# Designing a minibinder for an HPt domain-containing protein

How can a small protein cover a surface where oily and aromatic side chains lie among charged and polar ones? Burying nonpolar groups is generally favorable, but a polar group stripped of water needs a new partner. This mostly helical site, on an HPt domain-containing protein from Candidatus Roizmanbacteria, poses that problem for a 91-residue minibinder.

Target sequence: MTNLDLAKYKSLYLKTAREHLIDLKKNLFQLNQNPTDQQLIYEVFRLFHSLKSQNYFMGFEKTANFCKALESFFRAIKEGKRNYDPTKSQVIQDTFTKLENSLANIEKDNTEIDLSQDIINLEEKLGVNMSS

Starting binder sequence: SEVKELLRKALEQAEEFMEKYEEKADDLDSEKREEVESAYDGFIDFFFEGMGDVAEAESSDDADEEDLIELLERILRESKNYLDKFEELVQ

This is the structural model for those sequences.
């Protein structure tokens, strides 16, 4: 994506990304109480997919790649290749803080936080290999 | 290219929608405001996701021009559906 004047989209991007994070927190809370609920698993996957895509659209590749790791993790659960383990909930909740910090930095400075090491740490904590 | 032309059209259509929303937002009565804002937010979510999918596909070594065209044509069709619904609501 190379021809876009992103300044006109920034306010809408921040609003929608923050709404997605609010919805993620609600769905994760419910998923922890019902870890096999396929509708909740799908919704968490969908929200990370949306976050990933909007960050690619805006050119925030590092934030998008972090969301892609989370999307891939939940895609594997959605597809039945893994089970959701509620004891890993804090690992997922910590990612919301990382994403909120990137959004805050984008809002303040038009620059994302470098989340490259956070991807490695996330994959280690979740017991997954490198990204797709 | 056809991909570049479709991309330009998708961006123009979205910017037209955003301009129309801004023109109408202050004139909405309280009864219609929530419904119109929800429809607009739905469009924005759809558009960001769709254009993000295009951006991700463009950066892939596996990018297929026909796949990009299909994505962009779907974005154009669905964006028009959102705009038509918005215009119906603000009549």
């Amino acid at each position: 994506m190379t021809n876009l004047d992103l300044a006109k989209y920034k306010s809408l991007y921040l609003k929608t990304a923050r709404e997605h994070l609010i919805d993620l927190k609600k769905n994760l809370f419910q998923l922890n109480q019902n870890p096999t609920d396929q509708q909740l698993i799908y919704e968490v996957f969908r929200l990370f997919h949306s976050l990933k895509s909007q960050n690619y659209f805006m050119g925030f590749e590092k934030t998008a790649n972090f969301c892609k790791a989370l999307e891939s993790f939940f895609r594997a659960i959605k597809e039945g290749k893994r089970n959701y383990d509620p004891t890993k909930s804090q690992v997922i909740q910590d990612t919301f803080t990382k994403l909120e910090n990137s959004l805050a930095n984008i809002e303040k400075d038009n620059t994302e936080i470098d989340l490259s090491q956070d991807i490695i740490n996330l994959e280690e904590k979740l017991g997954v290999n490198m990204s797709s | 290219s056809e991909v570049k032309e479709l991309l330009r059209k998708a961006l123009e259509q979205a910017e037209e929608f955003m301009e129309k929303y801004e023109e109408k937002a202050d004139d909405l009565d309280s009864e219609k405001r929530e419904e119109v804002e929800s429809a607009y937010d739905g469009f924005i979510d759809f558009f960001f996701e769709g254009m993000g999918d295009v951006a991700e596909a463009e950066s892939s070594d596996d990018a297929d021009e026909e796949d990009l065209i299909e994505l962009l044509e779907r974005i154009l069709r669905e964006s028009k559906n959102y705009l038509d619904k918005f215009e119906e609501l603000v009549q």

All structures and outcomes here are computed, and none is a laboratory measurement. Each step makes one substitution in the binder and compares it with the parent sequence, the best design up to that point.

## Step 1: position 56

What does E to Q at position 56, in binder helix 2, do to the complex?

Prediction: It is computed to be unfavorable, and the parent sequence stays. E56 forms salt bridges with target K52 and K68 and rests against K52 and Y56. Neutral Q56 keeps only the Y56 contact, which binder A55 loses. The lysines appear to favor a negative partner.

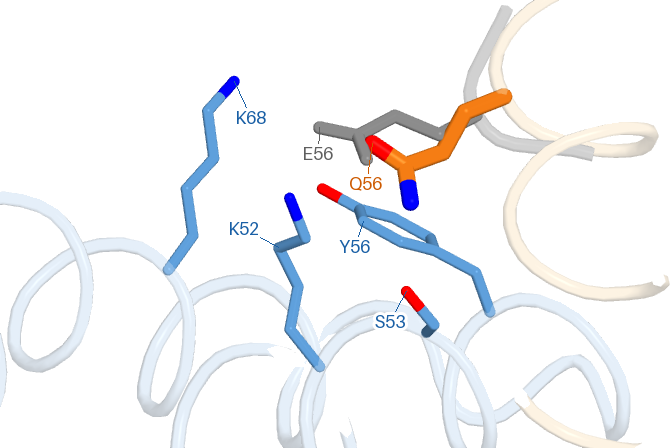
E to Q at position 56 near target K52, Y56 and K68, with the old side chain gray, the new one orange and target residues blue. Each close-up shows one of several predicted models, with close polar atoms joined by dashes; the description keeps to bonds found in a majority of the models.

## Step 2: position 41

How does D to E at position 41, in helix 2, fare?

Prediction: The computed outcome is essentially unchanged, so D41 stays. Either acid pairs with target K15 while lying near the like charge of target E19. The extra length seems to alter neither relationship.

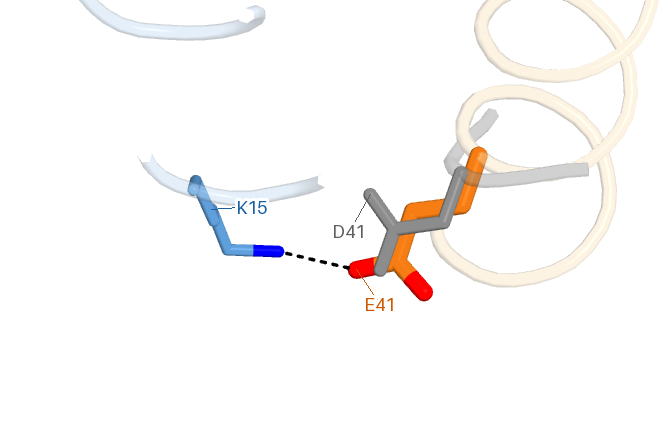
D to E at position 41, beside target K15.

## Step 3: position 15

What follows from E to I at position 15, in helix 1?

Prediction: This is predicted to destabilize the complex greatly and is dropped. E15 makes a salt bridge with target K8 and a hydrogen bond to target Y9. I15 lies against target D5, K8 and Y9, and binder L11 gains contact with Y9. That packing probably cannot repay the cost of covering polar groups with a side chain unable to bond to them.

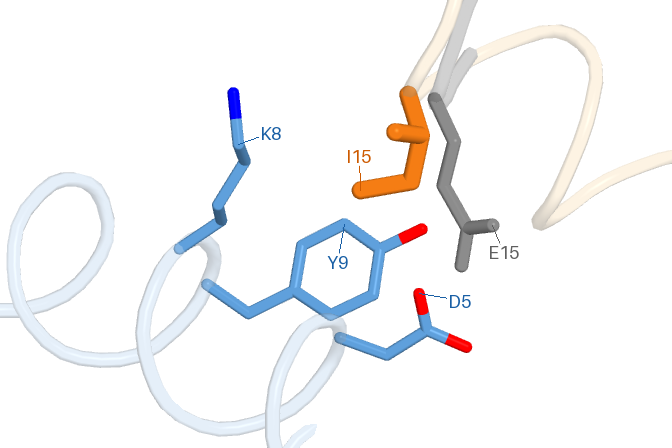
E to I at position 15, with target D5, K8 and Y9.

## Step 4: position 47

What is the effect of F to H at position 47, in helix 2?

Prediction: The substitution is computed to be roughly neutral, and F47 is retained. F47 leans on target F57, whereas H47 contacts and hydrogen-bonds to target Y9. Binder F48 gains contact with target M58, while binder E15 loses its salt bridge to K8. Gains and losses may cancel.

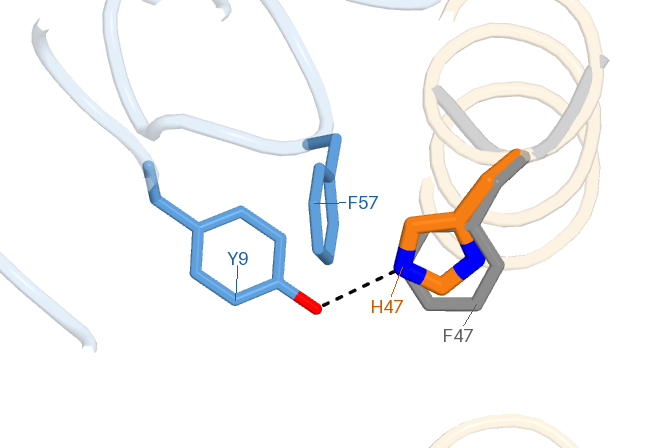
F to H at position 47, with target Y9 and F57.

## Step 5: position 11

How does the complex respond to L to F at position 11, in helix 1?

Prediction: It is predicted to be destabilized, so L11 remains. Leucine only grazes target L4, Y9 and F57, while phenylalanine sits against target T2, Y9 and F57. The contacts do not explain this result, though they show that fuller packing need not help.

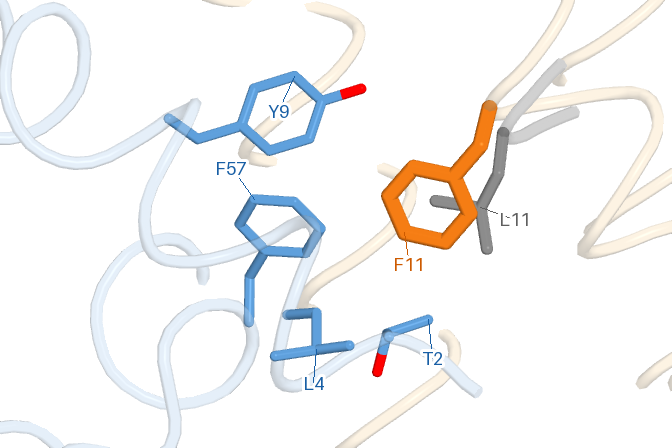
L to F at position 11, among target T2, L4, Y9 and F57.

## Step 6: position 18

What happens with M to Q at position 18, in helix 1?

Prediction: The result is computed to be unfavorable, and the substitution is discarded. M18 nestles against target Y9 and L12, but Q18 merely brushes Y9. Although similar in length, glutamine ends in a polar amide that probably suits this oily patch poorly.

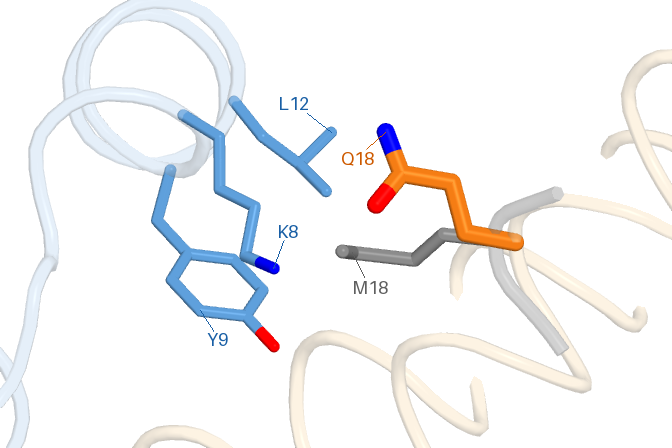
M to Q at position 18, near target K8, Y9 and L12.

## Step 7: position 18

What happens with M to I at position 18?

Prediction: Computed stability is about the same, and M18 stays. I18 covers target Y9 and L12 as methionine does. Together with step 6, this suggests that nonpolar character matters here more than exact shape.

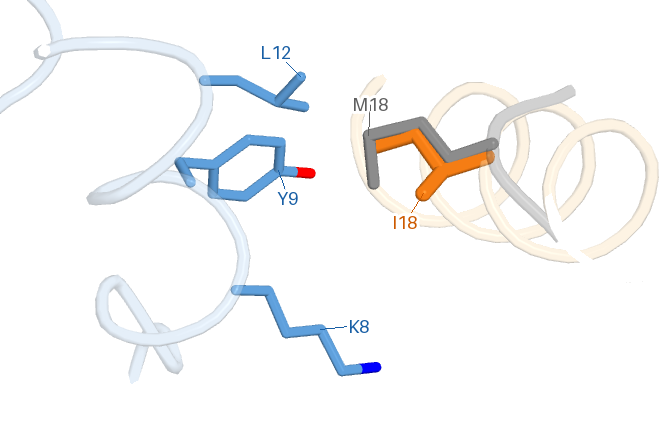
M to I at position 18, near target K8, Y9 and L12.

## Step 8: position 15

How does E to S at position 15 compare with the parent sequence?

Prediction: It is predicted to destabilize the complex and is set aside. S15 hydrogen-bonds to target K8, but the salt bridge, the packing against K8 and the bond to target Y9 disappear. Keeping a polar link may explain why serine costs less than isoleucine, while glutamate offers both charge and reach.

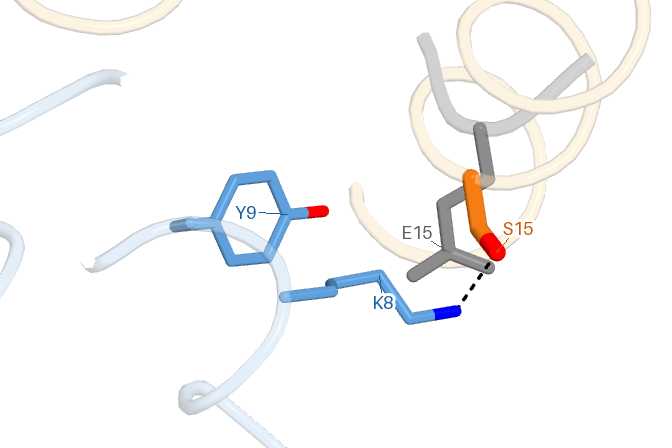
E to S at position 15, with target K8 and Y9.

## Step 9: position 59

What does S to L at position 59, in helix 2, do?

Prediction: This is computed to be favorable, and L59 joins the parent sequence. S59 has no lasting contact with the target, whereas leucine reaches target Y56 and E61. Covering the tyrosine ring with a nonpolar group is a likely source of the gain. Binder D41 also no longer lies close to target E19 in this model.

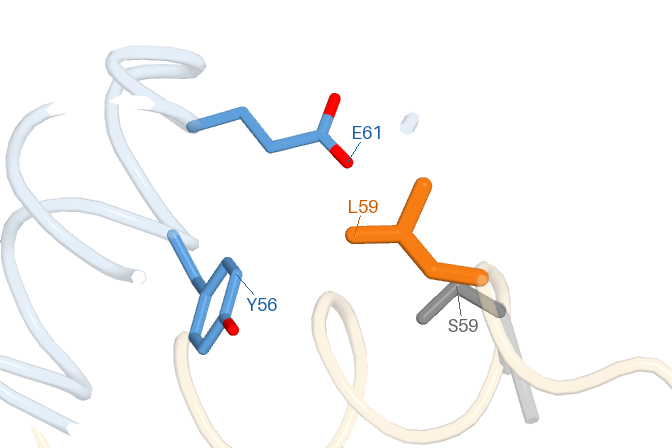
S to L at position 59, beside target Y56 and E61.

## Step 10: position 56

With L59 present, what is the effect of E to Q at position 56?

Prediction: It is again computed to be unfavorable, so E56 stays. This time Q56 keeps the packing against target K52 and Y56 and hydrogen-bonds to K52. The salt bridges to K52 and K68 are still lost, which strengthens the inference that charge matters here.

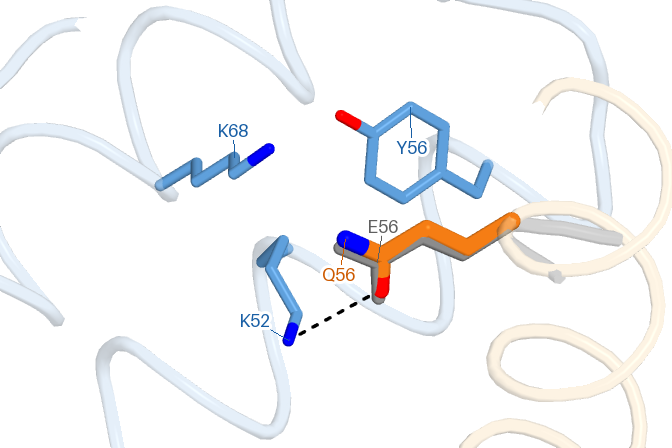
E to Q at position 56, with target K52, Y56 and K68.

## Step 11: position 60

How does S to E at position 60, in helix 2, fare?

Prediction: No appreciable change is predicted, and S60 is kept. Neither side chain makes steady contact with the target, so the added charge presumably finds no partner there. Binder E49 loses its packing against target S53 at no evident cost.

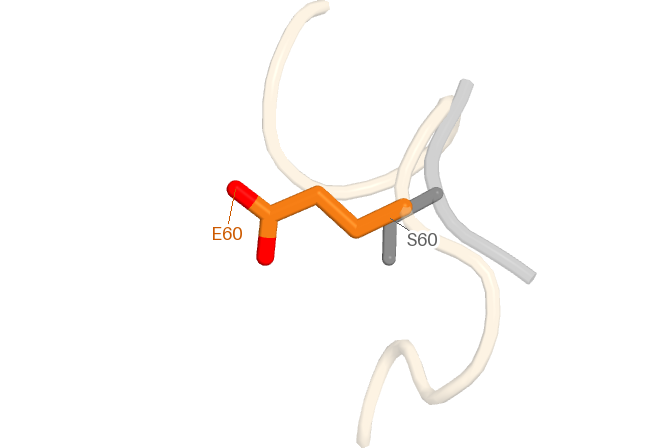
S to E at position 60, with no target residue close enough to be drawn.

## Step 12: position 48

What follows from F to N at position 48, in helix 2?

Prediction: This is computed to be strongly unfavorable and is dropped. F48 is surrounded by target Y9, L12, Y13, Q54 and F57, a largely aromatic and nonpolar pocket. With N48, the binder cannot be placed reliably, so its contacts are unknown. A small polar amide probably leaves the pocket unfilled and removes an anchor.

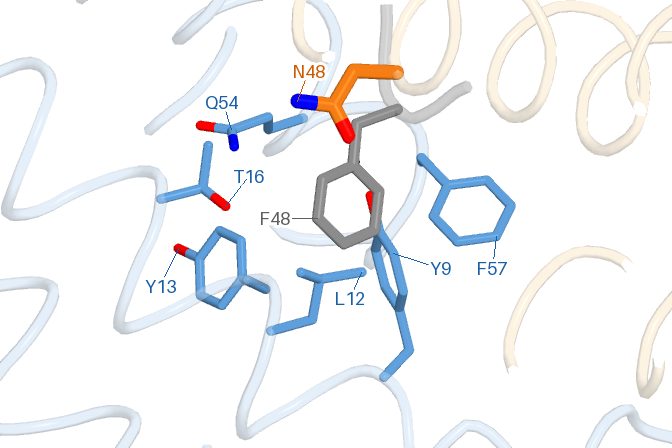
F to N at position 48, among target Y9, L12, Y13, Q54 and F57.

## Step 13: position 49

How does the complex respond to E to T at position 49, in helix 2?

Prediction: The substitution is predicted to stabilize the complex, and T49 is carried forward alongside L59. E49 hydrogen-bonds to target H49 and S50, while the shorter T49 bonds to target Q54. Binder D45, one helical turn away, gains a salt bridge with target R46, a hydrogen bond to H20 and a backbone hydrogen bond with Q54. Removing a long acidic neighbor may let D45 settle among these partners, so part of the benefit could be indirect.

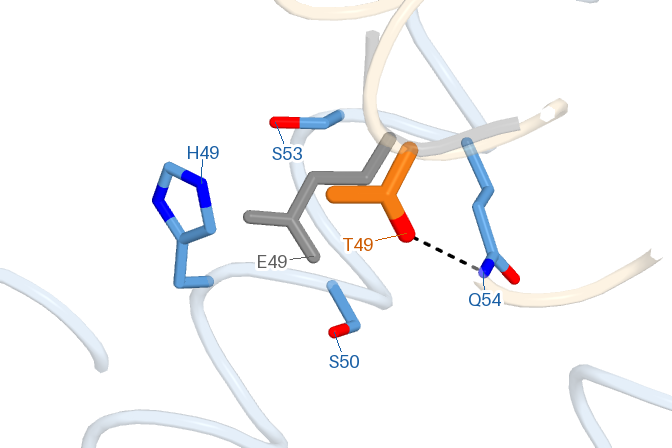
E to T at position 49, with target H49, S50, S53 and Q54.

## Step 14: position 55

What does A to K at position 55, in helix 2, do?

Prediction: It is computed to make little difference, and A55 remains. Alanine touches target M1 and Y56, and lysine keeps only Y56. The lysine's hydrocarbon stem may stand in for the methyl group, while its charge gains no salt bridge.

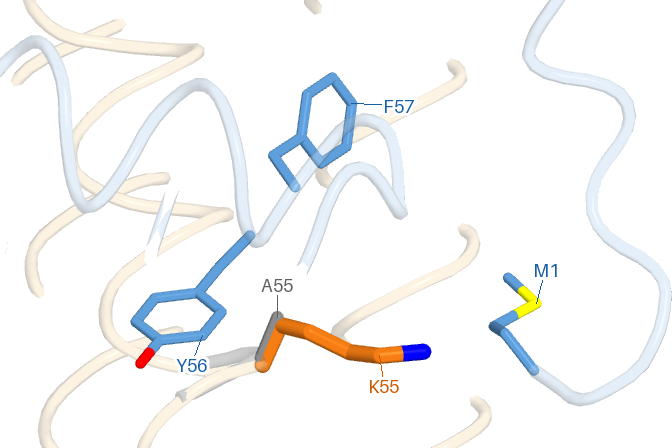
A to K at position 55, near target M1, Y56 and F57.

## Step 15: position 45

What is the effect of D to Y at position 45, in helix 2?

Prediction: A large destabilization is predicted, so D45 stays. Aspartate pairs with target R46 and hydrogen-bonds to H20 and Q54. Y45 lies against target H20, R46 and S50 and hydrogen-bonds to R46, but has no charge to offer.

Nearby, binder T49 switches from target Q54 to S50, binder D41 loses its salt bridge to K15, and binder D53 loses its bond to H49. The bulky ring appears to disturb a whole polar network.

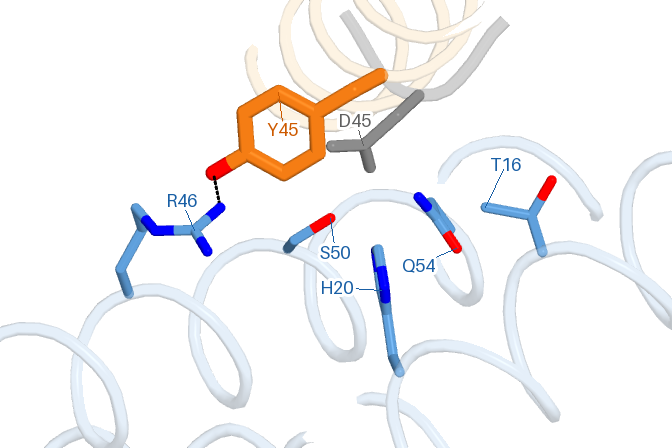
D to Y at position 45, with target H20, R46, S50 and Q54.

## Step 16: position 52

How does G to P at position 52, in helix 2, fare?

Prediction: It is computed to be highly unfavorable, and G52 is retained. Glycine lightly touches target S53, Y56 and F57, and the proline variant yields no trustworthy binding arrangement. Proline lacks the backbone NH that a helix needs and adds bulk close to the target. Either effect could be responsible.

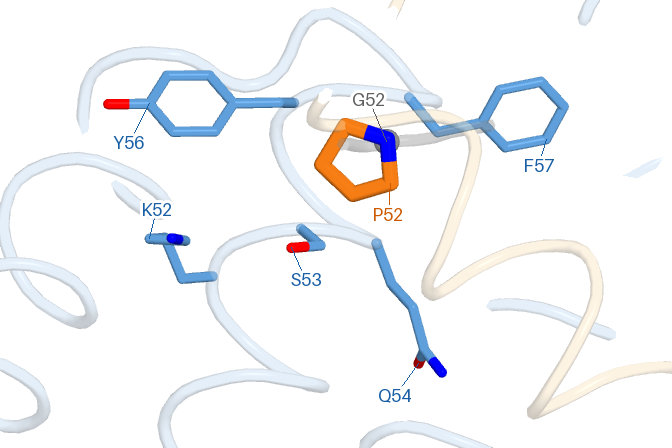
G to P at position 52, with the variant overlaid on the earlier design's pose near target S53, Y56 and F57.

## The resulting design

The best design combines S to L at position 59 with E to T at position 49. It is predicted to be far more favorable than the start, and its interface is modelled with confidence.

Final binder sequence: SEVKELLRKALEQAEEFMEKYEEKADDLDSEKREEVESAYDGFIDFFFTGMGDVAEAELSDDADEEDLIELLERILRESKNYLDKFEELVQ

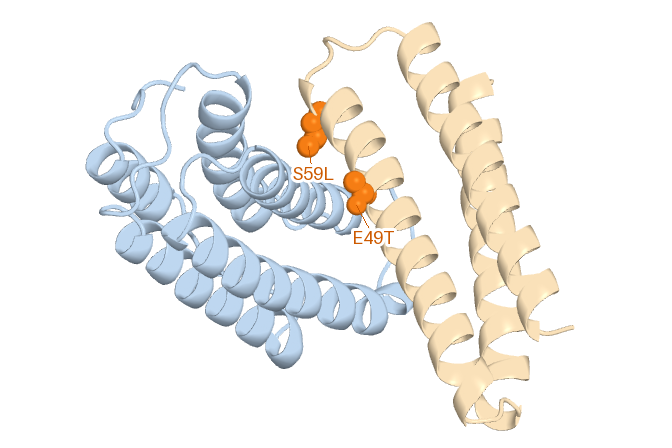
The final complex, with the target pale blue, the binder pale orange and side chains that differ from the start as orange spheres.

## What this target wants from a binder

The predictions favor a nonpolar core: phenylalanine at binder position 48 in the pocket lined by target Y9, L12, Y13 and F57, and methionine or isoleucine at 18 against Y9 and L12. Leucine at 59 extends the packing over target Y56.

Around this core, they favor acids facing the target's basic residues: binder E15 at K8, D45 at R46, and E56 at K52 and K68. Threonine at 49 bonds to target Q54 and seems to leave room for D45. The substitutions tried at binder positions 41, 47, 55 and 60 are tolerated without gain.

The models argue against polar amides at binder positions 18 and 48, loss of the negative charge at 15, 45 or 56, phenylalanine at 11, and proline at 52.